# Side-chain choices in a minibinder for a Bacillales phage protein

The target is a phage protein from Bacillales.

Target sequence: MSKMAIKISTNGPFSKCVVPLRKYTGLGITDIKNKIENKEFFAETDANDIDEMENLKGLVDNLLKLGAEVKIFDSDEYGEGIFDYQEISYDEFINNIDRLKEIMEELQDYNDALSDEV

Starting minibinder: SEEYEEVLSRAEPSPAHEAEILRLFAQHDQEVAALRRRYAGAPPSVIKAKEDRLFDGLDQQIIQVYKRALQ

All structures here are computed, and every statement about binding is a prediction rather than a measurement.

## The binder's helices and the target surface from S15 to T30

The first mutant carries K48R, in the binder's third helix, where the lysine has no lasting contact with the target. Relative to the starting design, the mutation does not alter the predicted association. The arginine finds no steady partner either, which probably explains the indifference. The starting design remains the incumbent, the best design so far and the parent of the next mutant.

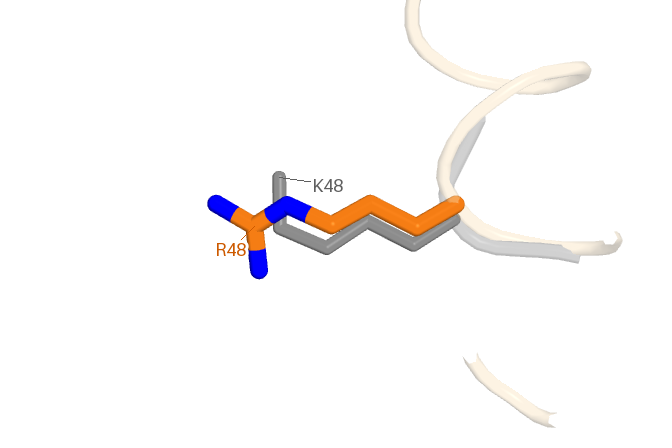
K48R, with the old binder laid onto the new pose, the old side chain gray and the new one orange; target residues, blue in close-ups, are too distant to appear. Throughout, dashed lines are the polar contacts of just the one model drawn; the text goes by what most predictions agree on, which may be fewer bonds.

L8A shortens a first-helix leucine that rests against target K16 and V19 and hydrogen-bonds to K16 through its backbone. In the model, this seems to favor complex formation greatly, and the mutant becomes the incumbent. A8 keeps only the backbone bond. Binder Y4, however, gains a hydrogen bond to the target's K16 backbone and contact with P20, and binder E5 bonds to target N62, while binder E18 and I21 lose some contacts. A smaller side chain plausibly lets the helix settle into a better position.

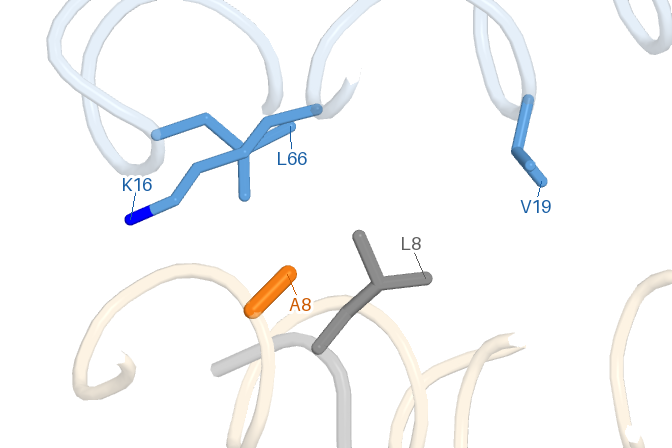
L8A beside target K16, V19 and L66.

F25W+D29L alters the second helix, where F25 lies against target S15, V18 and I29, and D29 also meets I29. The model says the pair weakens the interface severely, so it is dropped. W25 trades target S15 for V19, L29 only grazes target T30, and binder E18 loses its hydrogen bond to S15. The larger ring may fit poorly, or leucine may suit its polar neighbor badly; the effects cannot be separated.

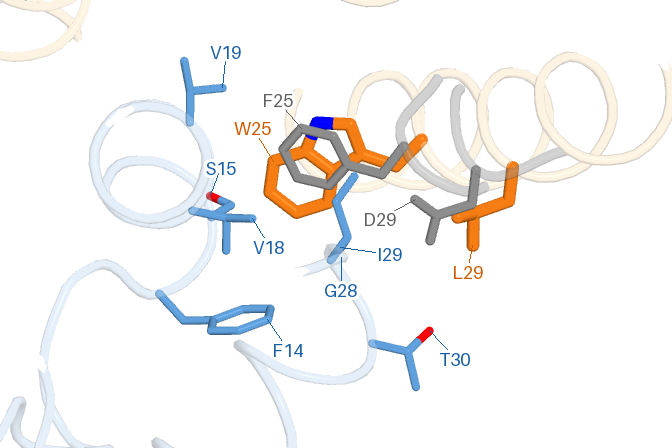
F25W+D29L among target residues including S15, V18, V19, I29 and T30.

Y4V replaces the tyrosine that bonds to the backbone of target K16 and leans on V19 and P20. All told, this mutant is predicted to bind far more weakly than the incumbent. It cannot be placed reliably on the target, so its contacts are unknown. Valine has neither tyrosine's reach nor its hydroxyl, and either loss could matter.

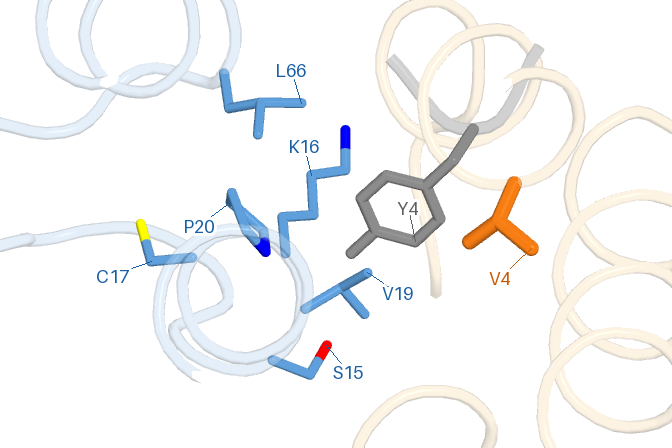
Y4V with the target residues around K16, V19 and P20.

K48R+I62L changes two third-helix residues: K48 has no steady target partner, and I62 just brushes target V19. The mutant probably binds better, according to the prediction, and both mutations enter the incumbent. R48 remains unengaged and L62 still only brushes V19, while binder E5 loses its bond to target N62 and binder D29 its contact with I29. These contacts do not explain the gain. The earlier neutrality of K48R points toward I62L, although that comparison lacks L8A.

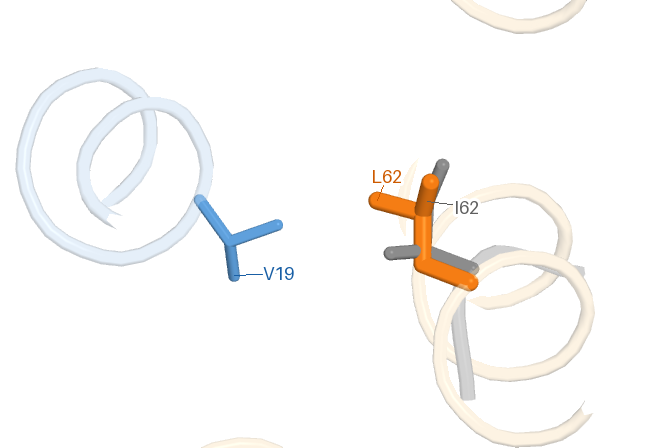
I62L next to target V19.

E5W puts a large aromatic residue where the binder's glutamate touches target N62. Relative to the incumbent, it greatly weakens the computed association. W5 spreads over target P20, N62 and L66, so wider contact is no guarantee of improvement. The ring may disturb the seating of the first helix, or the lost negative charge may matter near the target's lysines.

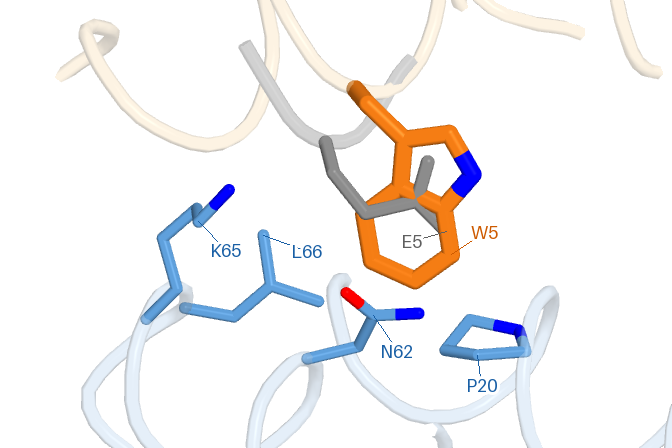
E5W with target P20, N62, K65 and L66.

A11S+L22V changes a loop alanine whose backbone bonds to target K16 and a second-helix leucine that skims target S15. The pair seems to leave modelled complex formation unaffected and is not kept. S11 preserves the bond, as one might expect of a main-chain interaction, and V22 gives up a contact that was marginal anyway.

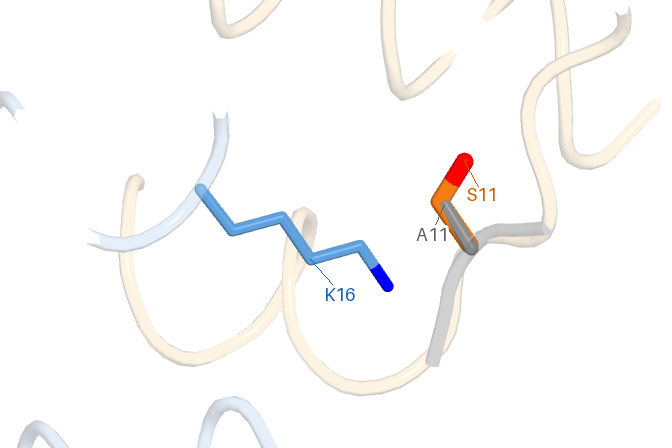
A11S beside target K16.

## Around target R22, K23 and T30

D59E adds a methylene group to a third-helix aspartate that scarcely reaches target V19. The model says this strengthens the interface greatly, and the mutant becomes the incumbent. E59 lies against V19 and forms a salt bridge with target K23. Binder R48 and F55 gain contact with target G26 and V18, respectively, and binder E5 recovers its bond to N62. Since the charge is unchanged, the benefit probably comes from reach: the longer side chain can deliver its carboxylate to the lysine.

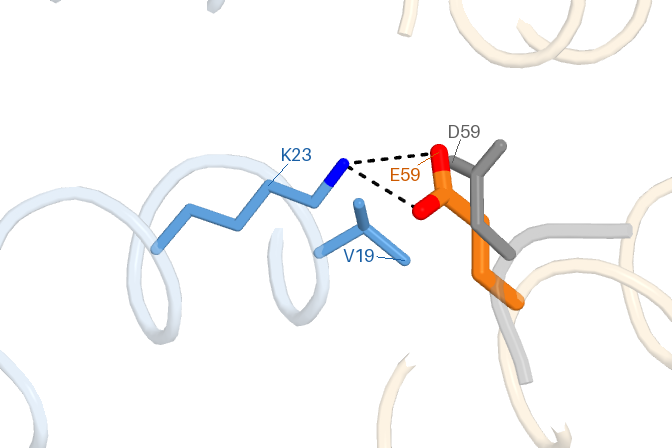
D59E with target V19 and K23.

F55N+E59Q replaces both that glutamate and the phenylalanine that covers target V18, V19 and R22. All told, the mutant is expected to bind more weakly than the incumbent. N55 touches target R22 and I29 and bonds to the I29 backbone, while Q59 stays against V19 and bonds to R22, with no bridge to K23. The new hydrogen bonds apparently fail to repay the loss of an aromatic surface and a charge pair, though neither mutation can be blamed alone.

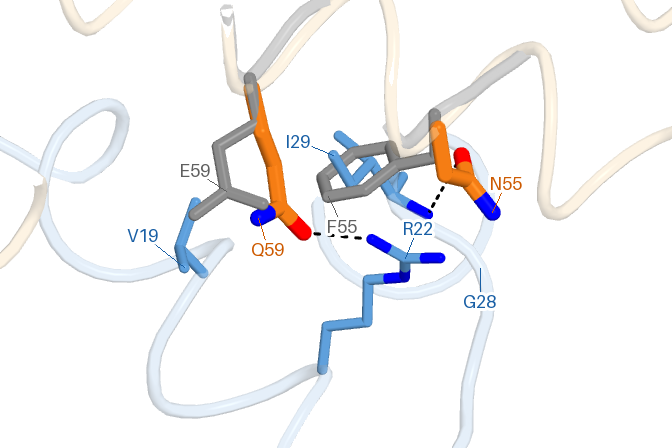
F55N+E59Q with target V19, R22, G28 and I29, the old binder laid onto the new pose.

V7A+D29N trims a first-helix valine with no regular target contact and neutralizes the aspartate that now hydrogen-bonds to target T30. Predicted binding is probably about equal, and the incumbent stands. A7 stays out of contact and N29 keeps the bond, suggesting that T30 is as content with an amide as with a carboxylate.

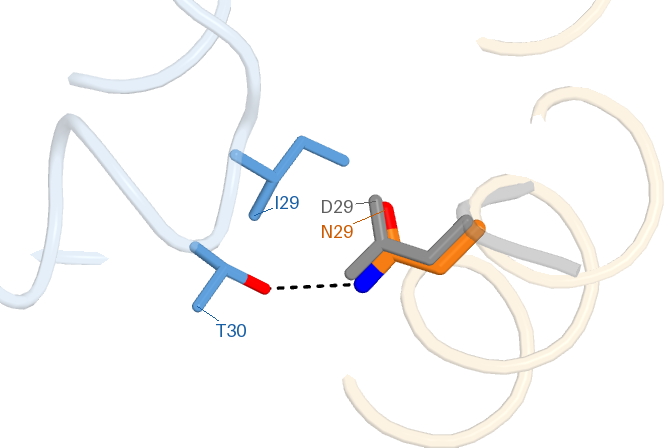
D29N beside target I29 and T30.

D29E+R48K lengthens the same aspartate and restores lysine at position 48. In the incumbent, R48 touches target G26 and bonds to its backbone, but also sits near the like charge of target R22. The pair does not alter the predicted association and is not retained. E29 meets target I29 and bonds to both the side chain and backbone of T30, while K48 disengages. Either the changes offset each other or neither matters much.

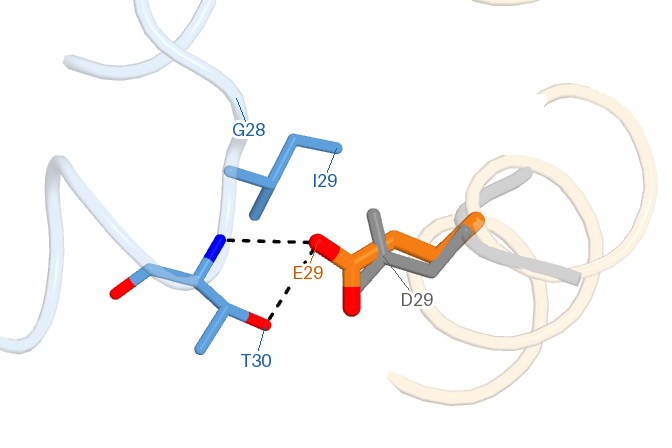
D29E with target G28, I29 and T30.

## The surface near K16 and the edges of the site

A8W+E51H replaces the alanine whose backbone bonds to target K16, along with a third-helix glutamate at the fringe of target R22. Relative to the incumbent, the pair seems to disfavor complex formation strongly in the model. No dependable arrangement of the complex emerges. Crowding at position 8 would agree with the result for L8A, but E51H may contribute.

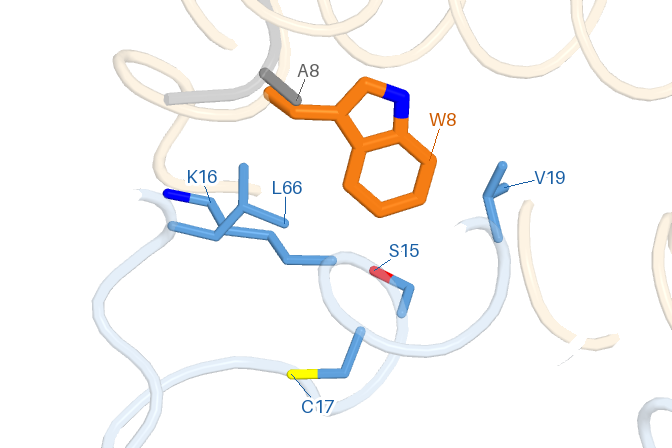
A8W with target S15, K16, C17, V19 and L66.

A8Y changes that alanine alone, whose only contact is the backbone bond. The model says it weakens the interface greatly. Y8 keeps the bond and touches target V19, but binder Y4 and E5 lose their hydrogen bonds to target K16 and N62. These are the bonds that appear when leucine gives way to alanine, which supports the inference that bulk here displaces the first helix.

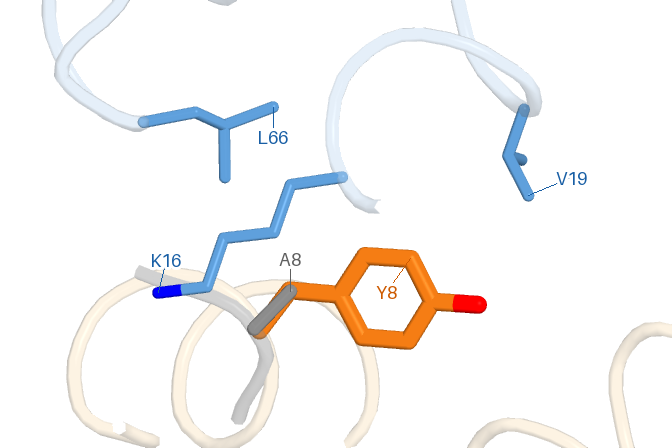
A8Y beside target K16, V19 and L66.

R48Q removes the charge from the binder residue that contacts target G26 close to R22. All told, the mutant is predicted to bind no differently, and arginine stays. Q48 loses the G26 interactions and only grazes R22. Those interactions may be worth little, or relief from charge repulsion may balance their loss.

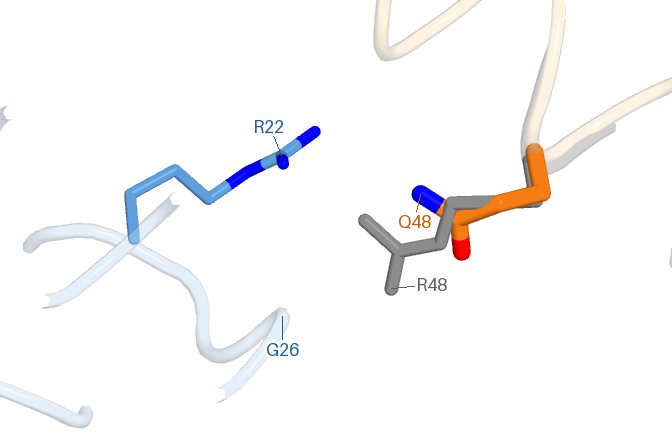
R48Q with target R22 and G26.

Q30E adds a negative charge at a second-helix position with no consistent target contact. By the calculation, the mutant probably binds about as well as the incumbent, which is retained. E30 also lacks a partner, so the charge presumably lies too far from the target's basic residues to help.

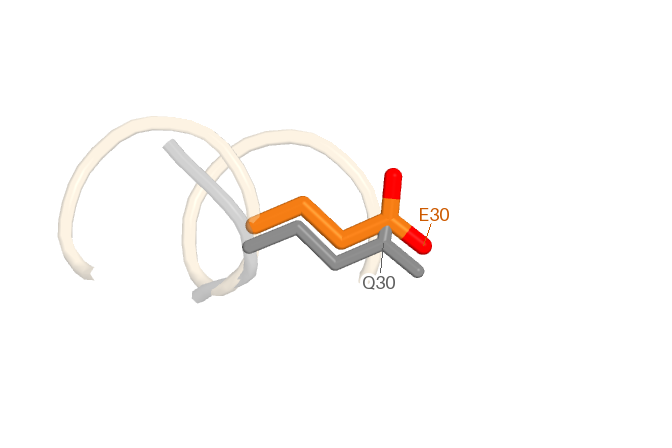
Q30E, with no target residue near enough to be drawn.

E18M exchanges the second-helix glutamate that hydrogen-bonds to target S15 for a nonpolar residue. Relative to the incumbent, it leaves the computed association unchanged and is not adopted. M18 hardly touches S15. Elsewhere, binder E6 gains a salt bridge to target K65, and binder E5 touches N62 without bonding to it. The S15 bond appears dispensable, although these shifts could mask a cost.

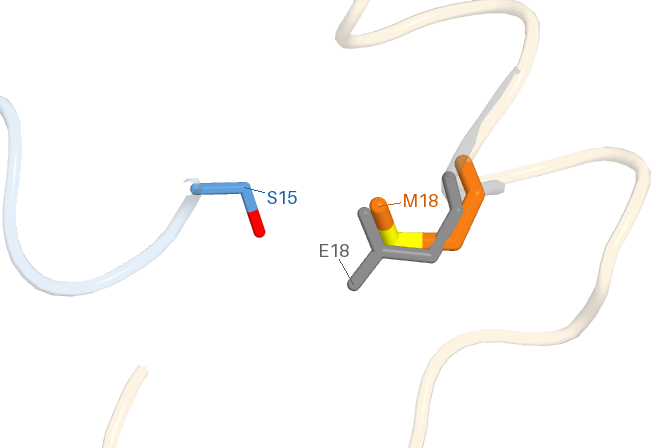
E18M beside target S15.

## The nonpolar side chains of target V19 and I29

Y4W enlarges the binder ring that rests on target V19 and bonds to the K16 backbone. In the model, it seems to disfavor complex formation. W4 touches both residues but makes no hydrogen bond, and binder R48 loses its hold on target G26. The penalty is smaller than for Y4V, suggesting that an aromatic ring does part of tyrosine's job and the hydroxyl adds to it.

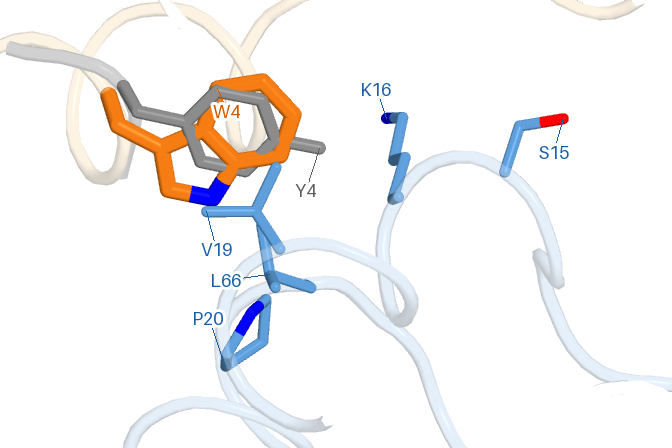
Y4W with target S15, K16, V19, P20 and L66.

L58Y introduces a ring where a third-helix leucine makes glancing contact with target I29. The model says this weakens the interface sharply. Y58 makes fuller contact with I29, but binder F55 loses contact with target V18. The tyrosine may act as a wedge that disturbs the fit one helical turn away.

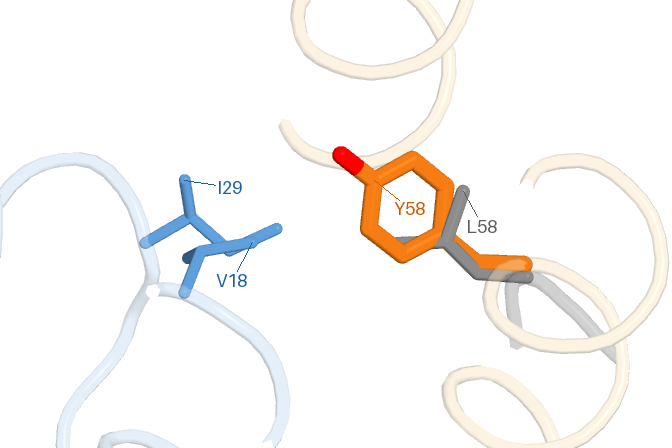
L58Y beside target V18 and I29.

Y4N+E59D shortens two binder residues that touch target V19: the tyrosine bonded to the K16 backbone and the glutamate paired with K23. All told, the mutant is predicted to bind far more weakly than the incumbent. N4 still meets V19 but lacks the hydrogen bond, and D59 scarcely reaches V19 and forms no salt bridge. Earlier single mutants suggest that both losses matter, though their shares here are unknown.

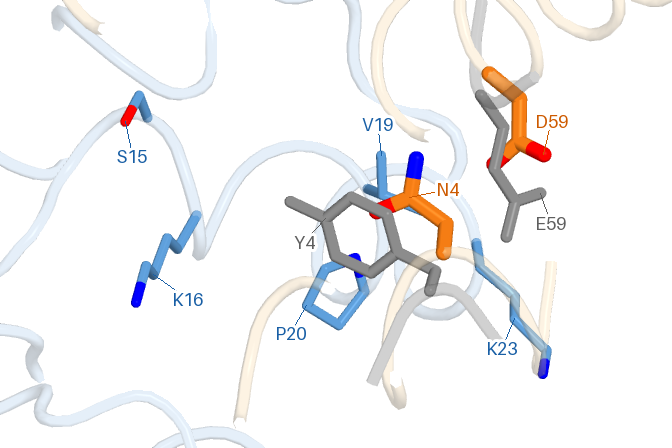
Y4N+E59D with target S15, K16, V19, P20 and K23.

## The interface as a whole

The best design of the series carries L8A+K48R+D59E+I62L. Its interface is modelled with confidence, and it is predicted to bind far better than the starting design.

Final minibinder: SEEYEEVASRAEPSPAHEAEILRLFAQHDQEVAALRRRYAGAPPSVIRAKEDRLFDGLEQQLIQVYKRALQ

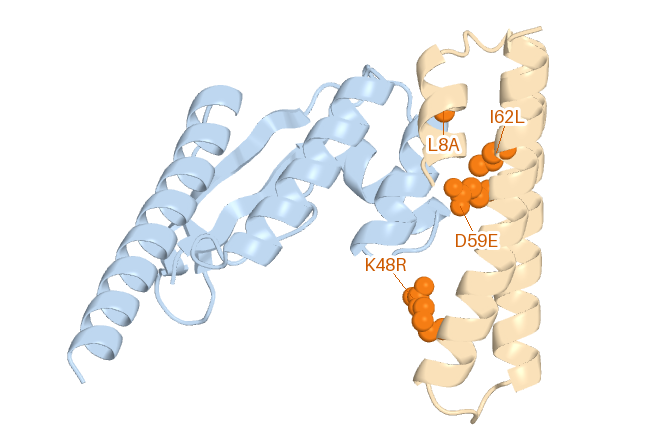
The final complex, with the target pale blue, the binder pale orange and the side chains that differ from the start shown as orange spheres.

The predictions favor a binder that covers the target's nonpolar V18, V19 and I29 and places polar groups accurately around them. On the first helix, they favor tyrosine at position 4, with its ring against target V19 and a hydrogen bond to the K16 backbone. Position 8 does best small: alanine far outperforms leucine and tyrosine. At position 5, glutamate is much preferred to tryptophan.

On the third helix, the predictions favor glutamate at position 59, long enough to pair with target K23, and probably leucine over isoleucine at 62. Binder F25 and F55 cover much of the nonpolar surface and are sensible to keep, although each is replaced only in a double mutant. Position 29 tolerates aspartate, asparagine or glutamate as a partner for target T30, and binder positions 7, 11, 18, 22, 30 and 48 accept the substitutions tried with little predicted effect.

The changes to avoid are shortening binder Y4 or E59 and adding large rings at positions 5, 8 or 58. Such a ring can touch more of the target while lowering predicted binding, so each mutation should also be judged by what happens to its neighbors' contacts.